Mutating an antibody Fv against a Mammaliicoccus helix-turn-helix regulator

We start with an antibody Fv that sits against two helices and their connecting loop in a helix-turn-helix transcriptional regulator from Mammaliicoccus. Every structure and every effect on binding here comes from computer prediction, not from laboratory measurement.

The target sequence is: MNKLKELRLENKYTQIKLSEVLNIPKSTYASYEQEHRSLPIKVAIILGDLYGVDWKIFLRNKYAIRTMKYITRTLDLFD

The starting design is: VH: QVQLVQSGAEVKKPGASVKVSCKASGYTFTSYDIHWVRQAPGQGLEWMGWISPDGSIRNYAQKFQGRVTMTRDTSISTAYMELSRLRSDDTAVYYCAREESYDDDRHYHYFDYWGQGTLVTVSS VL: DIQMTQSPSSLSASVGDRVTITCRASQSISSDLNWYQQKPGKAPKLLIYAASSLQSGVPSRFSGSGSGTDFTLTISSLQPEDFATYYCQQTLRLPWTFGQGTKVEIK

Folding the sequences together gives this model.
């Protein structure tokens, strides 16, 4: 699930509009949604304020995915 | 010509629910978001929420979260707003309004056509 | 939530007068501001969107200006049919919010 895209759509933003609000190129914002680039903490804080959510949820999703992959690899080693 | 025709006035008791309909004609119903806005007697306008053309995306103002449900039936070009656990301060005229659905190039939001309004009176 | 404050709350003016209504946002909303006209017993009617864009079919005596926090609706020559309440609306951030309204009375 892509939380960035979900929240953007729920809040009635285009990628173009959101890139203007963030003062970054549209292609840069699009790369965050595509997960080509890590979401900078400064941008996460702005989006959290804009959407009325805890900005750490954007980092927890990535951390949770990495943690799941680490746990899976660790379990495979103990077979 | 674009028209949004709403259901008739309703009188409800506290604790009841009301479901207001908004029937669209004269345009491609599935190309427009539907918003609901209410106006208490002698007061200003209050945005309640919106629903996407296929109903897959909905967002309600926090004040109404848990009490409002917005739905659409594309087969009859009709949108609905249901408000539950009514209180006397829910007495208002309820409007549906359309907004052209988002694409990546559209920057601005506005309501170009509105329904005629539905008076809901909540009294003991 | 972004609060929208209109000024004045009401005004009386004569036919032919230039009328100015202001709208202030509690934080910057760029140009994401609309103006609506509402006559008694009627739904609101869109006049201006994107701060200054005139909606199709709206007389050219209506104009909008501003960006950021301060916005103005101007009626260059007030007509009898312009007796109404006027609302600004911000659309930058949900929940979208309206000003409290400005009632314009003729005479």
């Amino acid at each position: 699930m892509n939380k960035l895209k979900e929240l953007r759509l729920e809040n009635k933003y285009t990628q173009i509009k959101l890139s203007e609000v963030l003062n970054i190129p549209k292609s840069t914002y699009a790369s965050y949604e595509q997960e080509h680039r890590s979401l900078p903490i400064k941008v996460a804080i702005i989006l959290g304020d804009l959407y009325g959510v805890d900005w750490k949820i954007f980092l927890r999703n990535k951390y949770a995915i990495r943690t799941m992959k680490y746990i899976t690899r660790t379990l495979d080693l103990f077979d | 010509q674009v028209q949004l025709v709403q259901s008739g006035a309703e009188v409800k008791k506290p604790g009841a629910s009301v479901k207001v309909s908004c029937k669209a004609s004269g345009y491609t119903f599935t190309s427009y978001d539907i918003h609901w806005v209410r106006q208490a007697p002698g007061q200003g306008l209050e945005w309640m929420g919106w629903i996407s053309p296929d109903g897959s995306i909905r967002n309600y103002a926090q004040k109404f979260q848990g009490r409002v449900t917005m739905t659409r039936d594309t087969s009859i070009s009709t949108a609905y707003m249901e408000l539950s656990r009514l209180r006397s301060d829910d007495t208002a005229v309820y409007y549906c309004a359309r907004e052209e659905s988002y694409d990546d190039d559209r920057h601005y939001h506005y309501f170009d056509y509105w329904g005629q309004g539905t008076l809901v009176t909540v009294s003991s | 939530d972004i609060q929208m404050t209109q000024s004045p709350s009401s005004l009386s003016a004569s036919v032919g007068d230039r009328v100015t209504i202001t709208c202030r946002a509690s934080q910057s909303i760029s140009s994401d501001l609309n103006w609506y006209q509402q006559k008694p017993g009627k739904a609101p009617k869109l006049l201006i969107y994107a701060a200054s864009s005139l909606q199709s079919g709206v007389p050219s005596r209506f104009s909008g200006s501003g960006s950021g926090t301060d916005f103005t609706l101007t009626i260059s020559s007030l007509q009898p049919e312009d007796f109404a309440t006027y609302y600004c609306q911000q659309t930058l951030r949900l929940p979208w919010t309206f000003g409290q309204g400005t009632k314009v009375e003729i005479k």

Numbering runs sequentially along each chain. Binder residues carry a VH or VL label, and unlabelled residues belong to the target.

In the loop, Lys12 forms salt bridges with VH Asp33 and VH Glu99 and lies against VH Trp50, VH His109 and VL Trp96. VH Ile57 and VH Asn59 meet the helix before the loop, while VH Tyr102 spans helix and loop. VL Asp32 pairs with Lys17, and VL Arg93 with Asp49. Each trial mutates the best design so far, the parent sequence, and is compared with it.

Trial 1. As a result of VH W50Q, I57H and H107R with VL L92I, predicted affinity decreases sharply. In the parent sequence, VH Trp50 rests against Lys12, VH Ile57 against Leu9 and Glu10, and VH His107 against Ile16, while the VL Leu92 backbone bonds to Tyr13. The variant cannot be placed reliably, so its contacts are unknown. Losing nonpolar surface may matter, but no single mutation can be blamed.

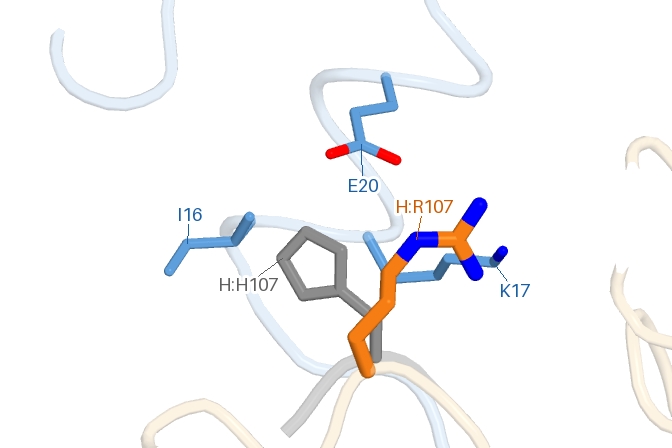
VH H107R, overlaid on the parent pose near Ile16, Lys17 and Glu20, with the old side chain gray, the new one orange and target residues blue. The close-ups each come from a single predicted structure, whose polar contacts are dashed; a bond that most other predictions lack is treated as absent in the text.

Trial 2. VL D32L is likely a major setback for predicted binding. The aspartate forms a salt bridge with Lys17, whereas leucine only grazes that lysine. The pose shifts, and VL Arg93 loses its salt bridge to Asp49. With just one mutation involved, we can reasonably infer that the charge pair with Lys17 helps hold the Fv in position.

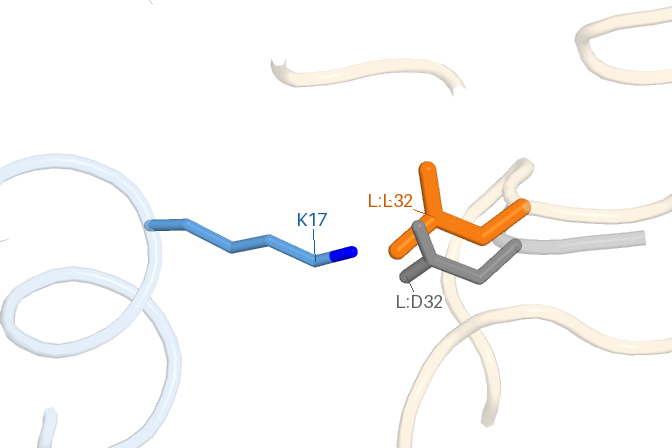
VL D32L beside Lys17.

Trial 3. On this prediction, VH W50E, D105M and H109D with VL L94Y would make binding much weaker. No dependable pose emerges. VH Asp105 originally just brushes Ile16 and VL Leu94 lies against Asn11, but VH Trp50 and VH His109 both enclose Lys12. Acids might seem natural partners for a lysine, yet these replace rings and could crowd negative charge beside the acids already there.

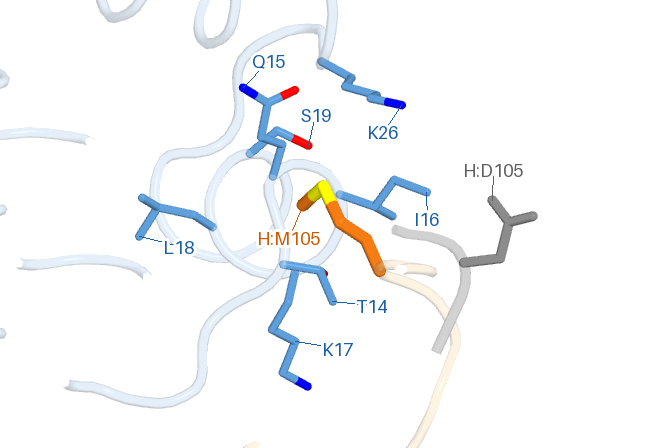
VH D105M, overlaid on the parent pose near Thr14, Gln15 and Ile16.

Trial 4. In this model, VL L94T appears to leave the binder worse at binding the target. Threonine keeps the contact with Asn11 and adds a hydrogen bond to it, while the salt bridge between VL Arg93 and Asp49 disappears. Perhaps leucine's shape fits better here. A new hydrogen bond need not be a gain, since both partners must give up bonds to water.

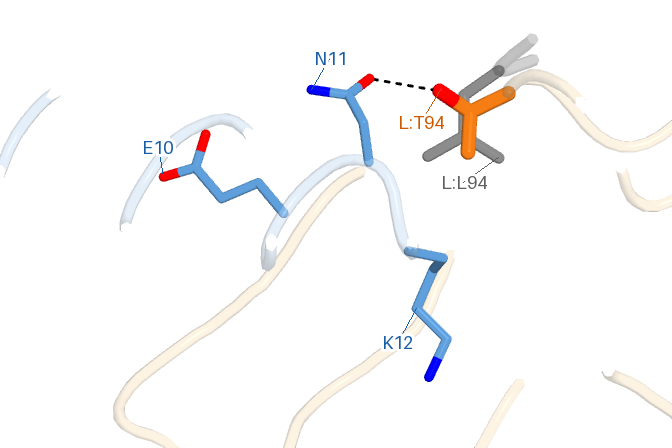
VL L94T beside Glu10, Asn11 and Lys12.

Trial 5. With VH Y102P, R106Y and H107E plus VL L92Y, predicted affinity decreases. Proline gives up the hydrogen bond from VH Tyr102 to Arg8 and its contacts with Leu9, Tyr13 and Thr14, and VH 106 loses its light touch on Thr14. VH Glu107 meets Lys17 but sits near Glu20, where like charges may repel. VL Tyr92 keeps the backbone bond and reaches Lys17 and Val21, so the overall result could hide a local gain.

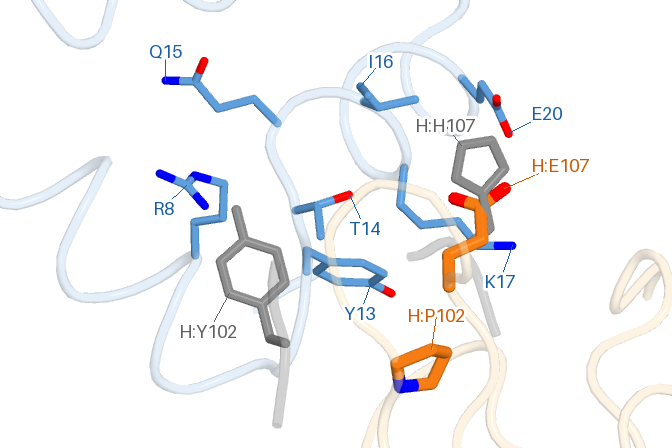
VH H107E and Y102P with Arg8, Tyr13, Thr14, Ile16, Lys17 and Glu20.

Trial 6. Combining VH N59S, D104T and R106L with VL D32Y is likely a setback for modelled binding. The shorter serine loses the hydrogen bond from VH Asn59 to the Glu10 backbone, and VL Tyr32 touches Lys17 without pairing with its charge. VH 104 and 106 stay marginal. Elsewhere, VH Asp105 settles against Ile16 and the VL Thr91 backbone bonds to Lys17, apparently without making up for the losses.

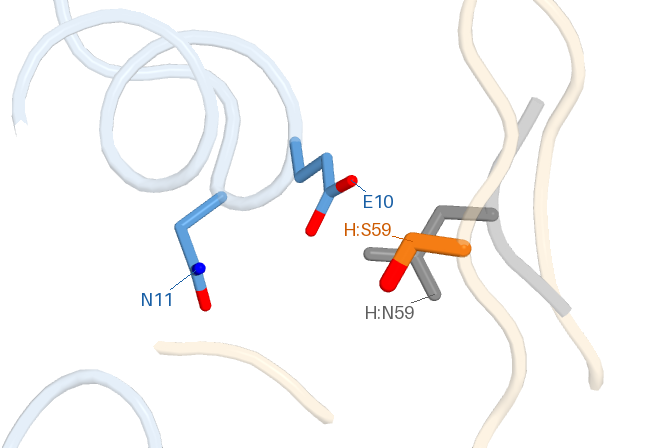
VH N59S beside Glu10 and Asn11.

Trial 7. VH Y102R, D103W and D104T with VL R93E would, on this prediction, make binding far weaker. The complex is too uncertain to read. The VH aspartates only skim the target in the parent sequence, but VH Tyr102 and VL Arg93 are well engaged. In that pose, the replacements would put a positive charge near Arg8 and a negative one near Asp49, so repulsion is plausible.

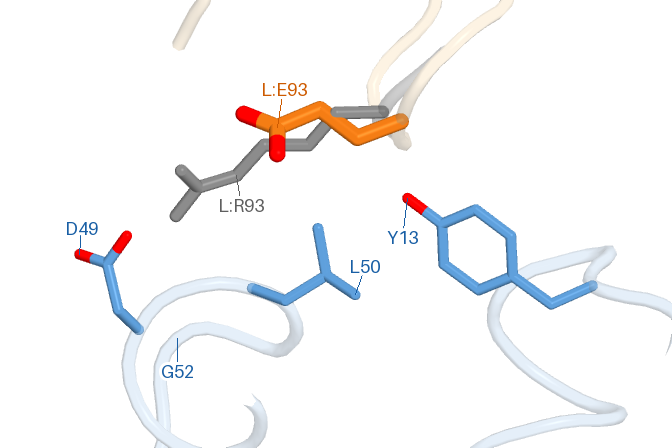
VL R93E, overlaid on the parent pose near Tyr13, Asp49 and Leu50.

Trial 8. In this model, VH D33E, N59P and Y102F with VL L92M appear to leave the binder much worse at binding the target. We get no trustworthy placement. Glutamate lengthens a partner of Lys12, proline removes the amide that bonds to Glu10, and phenylalanine lacks the hydroxyl available to Arg8. Methionine could in principle keep the backbone bond to Tyr13. Their separate effects remain unknown.

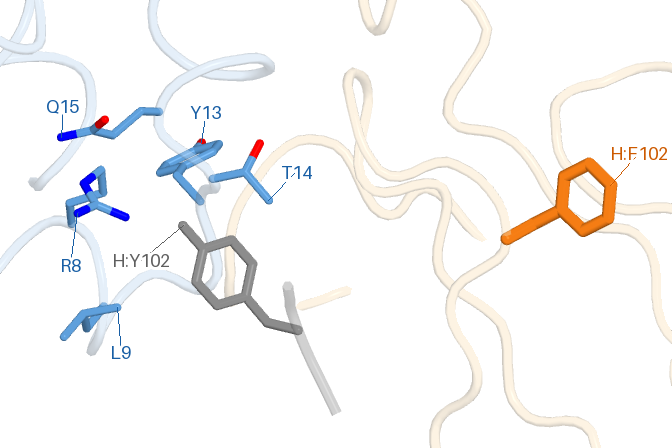
VH Y102F, overlaid on the parent pose near Arg8, Leu9, Tyr13 and Thr14.

Trial 9. After VH D104Y, predicted affinity holds about level. The aspartate brushes Thr14 and Ile16, and the tyrosine brushes only Thr14. Exchanging a small acid for a large ring makes little difference, presumably because this position lies at the rim of the interface. The mutation is not kept.

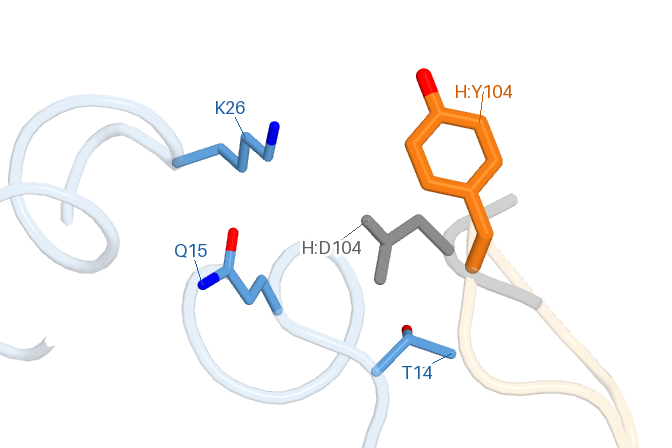
VH D104Y near Thr14, Gln15 and Lys26.

Trial 10. Together, VH D33F, H35K and Y102R with VL W96M are likely a severe setback for predicted binding. The model cannot settle on a pose. Around Lys12, the mutations remove a salt bridge, replace a lightly touching histidine with a positive charge, and take away a tryptophan wall. That plausibly dismantles the lysine's pocket, although the loss of VH Tyr102 may also contribute.

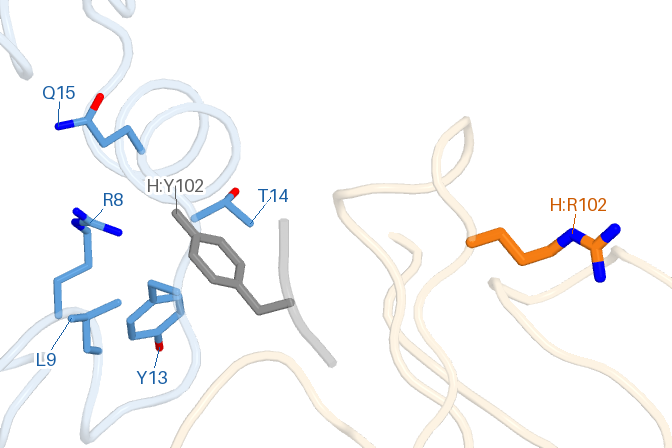
VH Y102R, overlaid on the parent pose near Arg8, Leu9, Tyr13 and Thr14.

Trial 11. On this prediction, VH Y108R would make binding essentially no different. Neither side chain maintains contact with the target, which probably explains the tolerance. The neighbouring VH His107 gains a contact with Lys17, to no evident benefit, and the parent sequence stays.

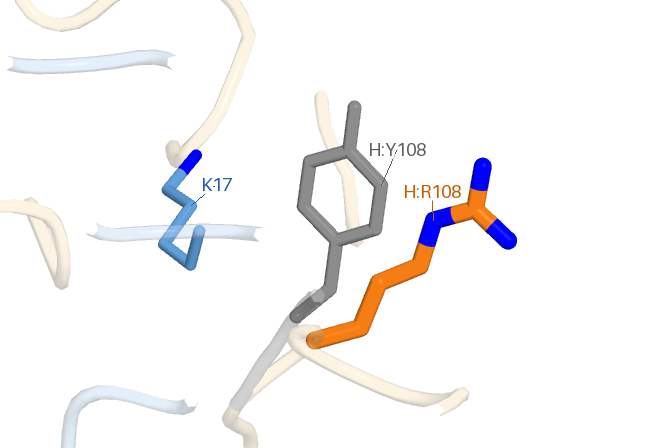
VH Y108R with Lys17.

Trial 12. VH D33T, I57Y and Y102H with VL R93K appear, in this model, to leave the binder no better or worse at binding the target. Threonine loses the salt bridge to Lys12, and histidine keeps only a faint touch on Thr14. VL Lys93 still contacts Leu50 and the Asp49 backbone but forms no salt bridge. VH Tyr57 adds Glu6 to its contacts with Leu9 and Glu10. The contacts do not explain why so many losses cost so little, and nothing is carried forward.

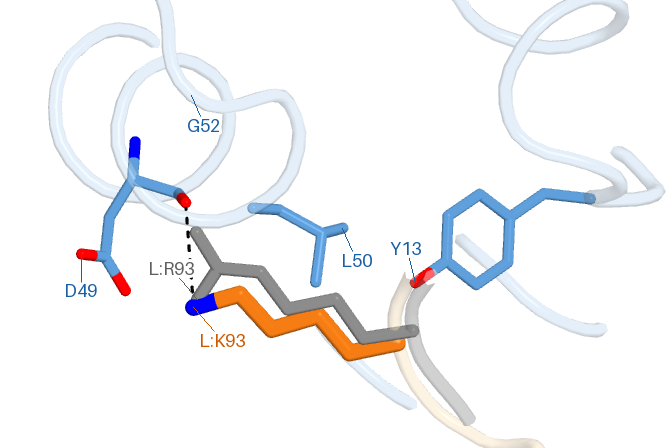
VL R93K beside Tyr13, Asp49 and Leu50.

Trial 13. With VH I57Y alone, predicted affinity holds roughly steady. Tyrosine keeps Leu9 and trades Glu10 for Met1 and Glu6, so this helix face seems to accept either an aliphatic or an aromatic partner. The result gives no sign that this tyrosine offset the losses in trial 12, and we keep isoleucine.

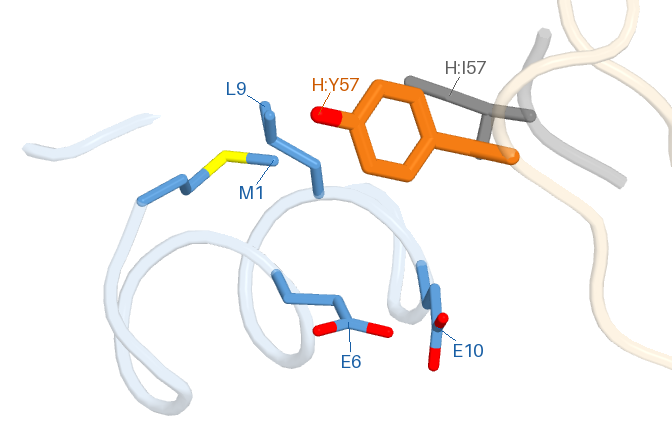
VH I57Y beside Met1, Glu6, Leu9 and Glu10.

Trial 14. The set VH P53H, R106Y, H107E and H109Y is likely a large setback for computed binding. No reliable complex is found. VH Pro53 and VH Arg106 have little or no contact to lose. However, VH His109 both touches Lys12 and bonds to its backbone, an arrangement the larger tyrosine may disrupt, and VH Glu107 could again approach Glu20.

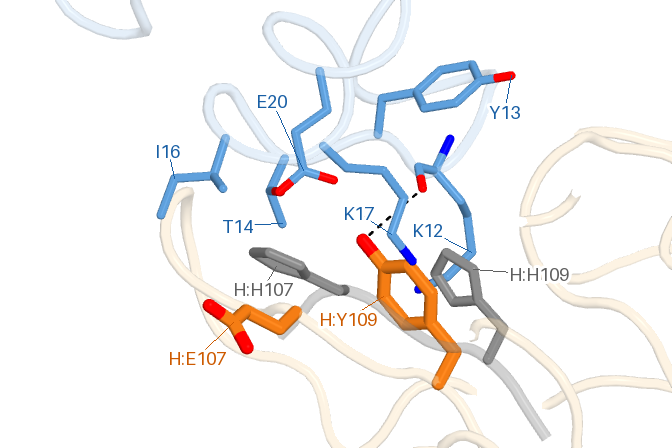
VH H109Y and H107E, overlaid on the parent pose near Lys12, Ile16, Lys17 and Glu20.

Trial 15. On this prediction, VL L92F would make binding stronger. The backbone hydrogen bond to Tyr13 survives, and the ring now lies against Lys17 and Val21. Covering the valine and the lysine's hydrocarbon stem is a plausible source of the gain. Tyrosine reaches the same residues in trial 5, where other mutations obscure its effect. This variant becomes the parent sequence.

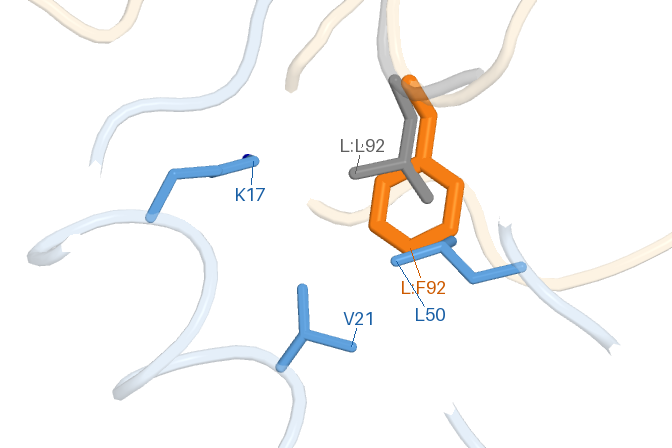
VL L92F beside Lys17, Val21 and Leu50.

Trial 16. In this model, VH D33E appears to leave the binder far worse at binding the target. The salt bridge with Lys12 remains, but VH His109 no longer nestles against that lysine. The extra methylene may disturb a tight pocket. Size would also account for the smaller threonine being tolerated in trial 12, while variants carrying larger residues here fare badly.

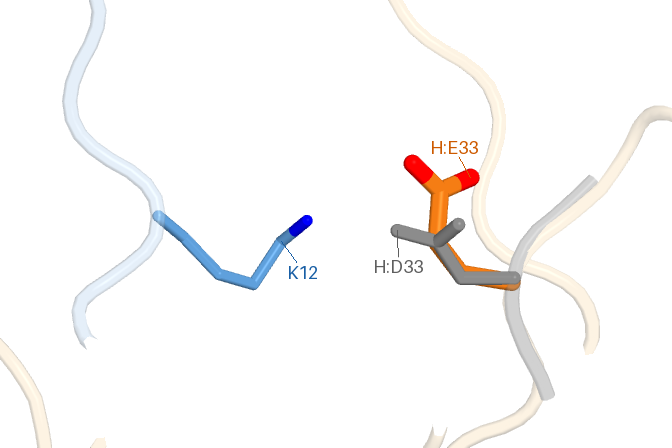
VH D33E beside Lys12.

Trial 17. As a result of VH P53H, R106K and H107T with VL S53N, predicted affinity increases. In this parent sequence, VH Arg106 and VH His107 only skim Thr14. Now the VH Lys106 backbone hydrogen-bonds to Thr14, and the compact VH Thr107 fits against Ile16 and Lys17. Position 53 stays out of lasting contact in both chains. Closer seating of CDR-H3 may explain the gain, though no mutation is isolated. All four enter the parent sequence.

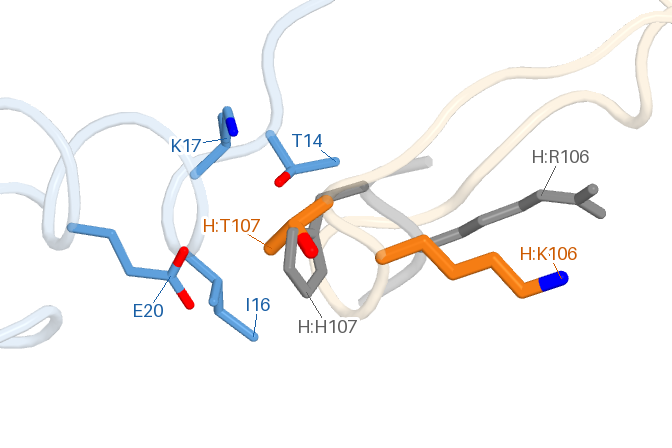
VH H107T and R106K beside Thr14, Ile16, Lys17 and Glu20.

Trial 18. VH D33R, I57F and Y102G with VL S30D are likely a heavy setback for predicted binding. The pose is unresolved. By now VH Tyr102 has no persistent target contact, VL Ser30 only grazes Lys17, and VH Ile57 still covers Leu9 and Glu10. The chief suspect is arginine, which replaces an acidic partner of Lys12 with a bulky like charge, but it is not tested alone.

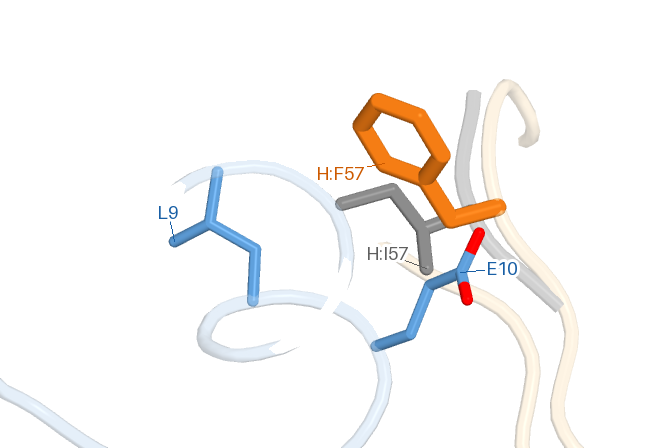
VH I57F, overlaid on the parent pose near Leu9 and Glu10.

The best design overall comes from trial 17 and carries VH P53H, R106K and H107T with VL S53N and L92F. Its interface is confidently modelled, and its predicted binding is far better than that of the starting design.

The final sequence is: VH: QVQLVQSGAEVKKPGASVKVSCKASGYTFTSYDIHWVRQAPGQGLEWMGWISHDGSIRNYAQKFQGRVTMTRDTSISTAYMELSRLRSDDTAVYYCAREESYDDDKTYHYFDYWGQGTLVTVSS VL: DIQMTQSPSSLSASVGDRVTITCRASQSISSDLNWYQQKPGKAPKLLIYAASNLQSGVPSRFSGSGSGTDFTLTISSLQPEDFATYYCQQTFRLPWTFGQGTKVEIK

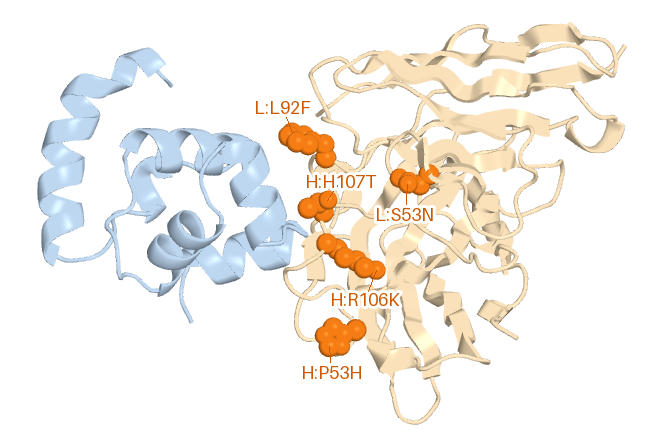
The whole final complex, with the target pale blue, the binder pale orange and side chains that differ from the start shown as orange spheres.

So what does this target want? The predictions favor a snug pocket for Lys12, with VH Asp33 and VH Glu99 supplying negative charge and the rings of VH His35, VH Trp50, VH His109 and VL Trp96 forming the walls. They also favor an acid at VL 32 for Lys17, leucine at VL 94 against Asn11, and phenylalanine at VL 92, which finishes against Val21 and Leu50.

On the heavy chain, they support a hydrophobic side chain at VH 57 over Leu9 and asparagine at VH 59 for the Glu10 backbone. Lysine at VH 106 and a small threonine at VH 107 suit the stretch from Thr14 to Lys17, though that evidence comes from grouped mutations. VH 104 and 108 look permissive. The bonds from VH Tyr102 to Arg8 and from VL Arg93 to Asp49 seem dispensable, since the final design lacks them.

The predictions argue against enlarging VH 33, even with its charge preserved, and against removing the acid at VL 32. More tentatively, they discourage stripping the rings from around Lys12 or placing like charges beside Lys12, Glu20 or Asp49.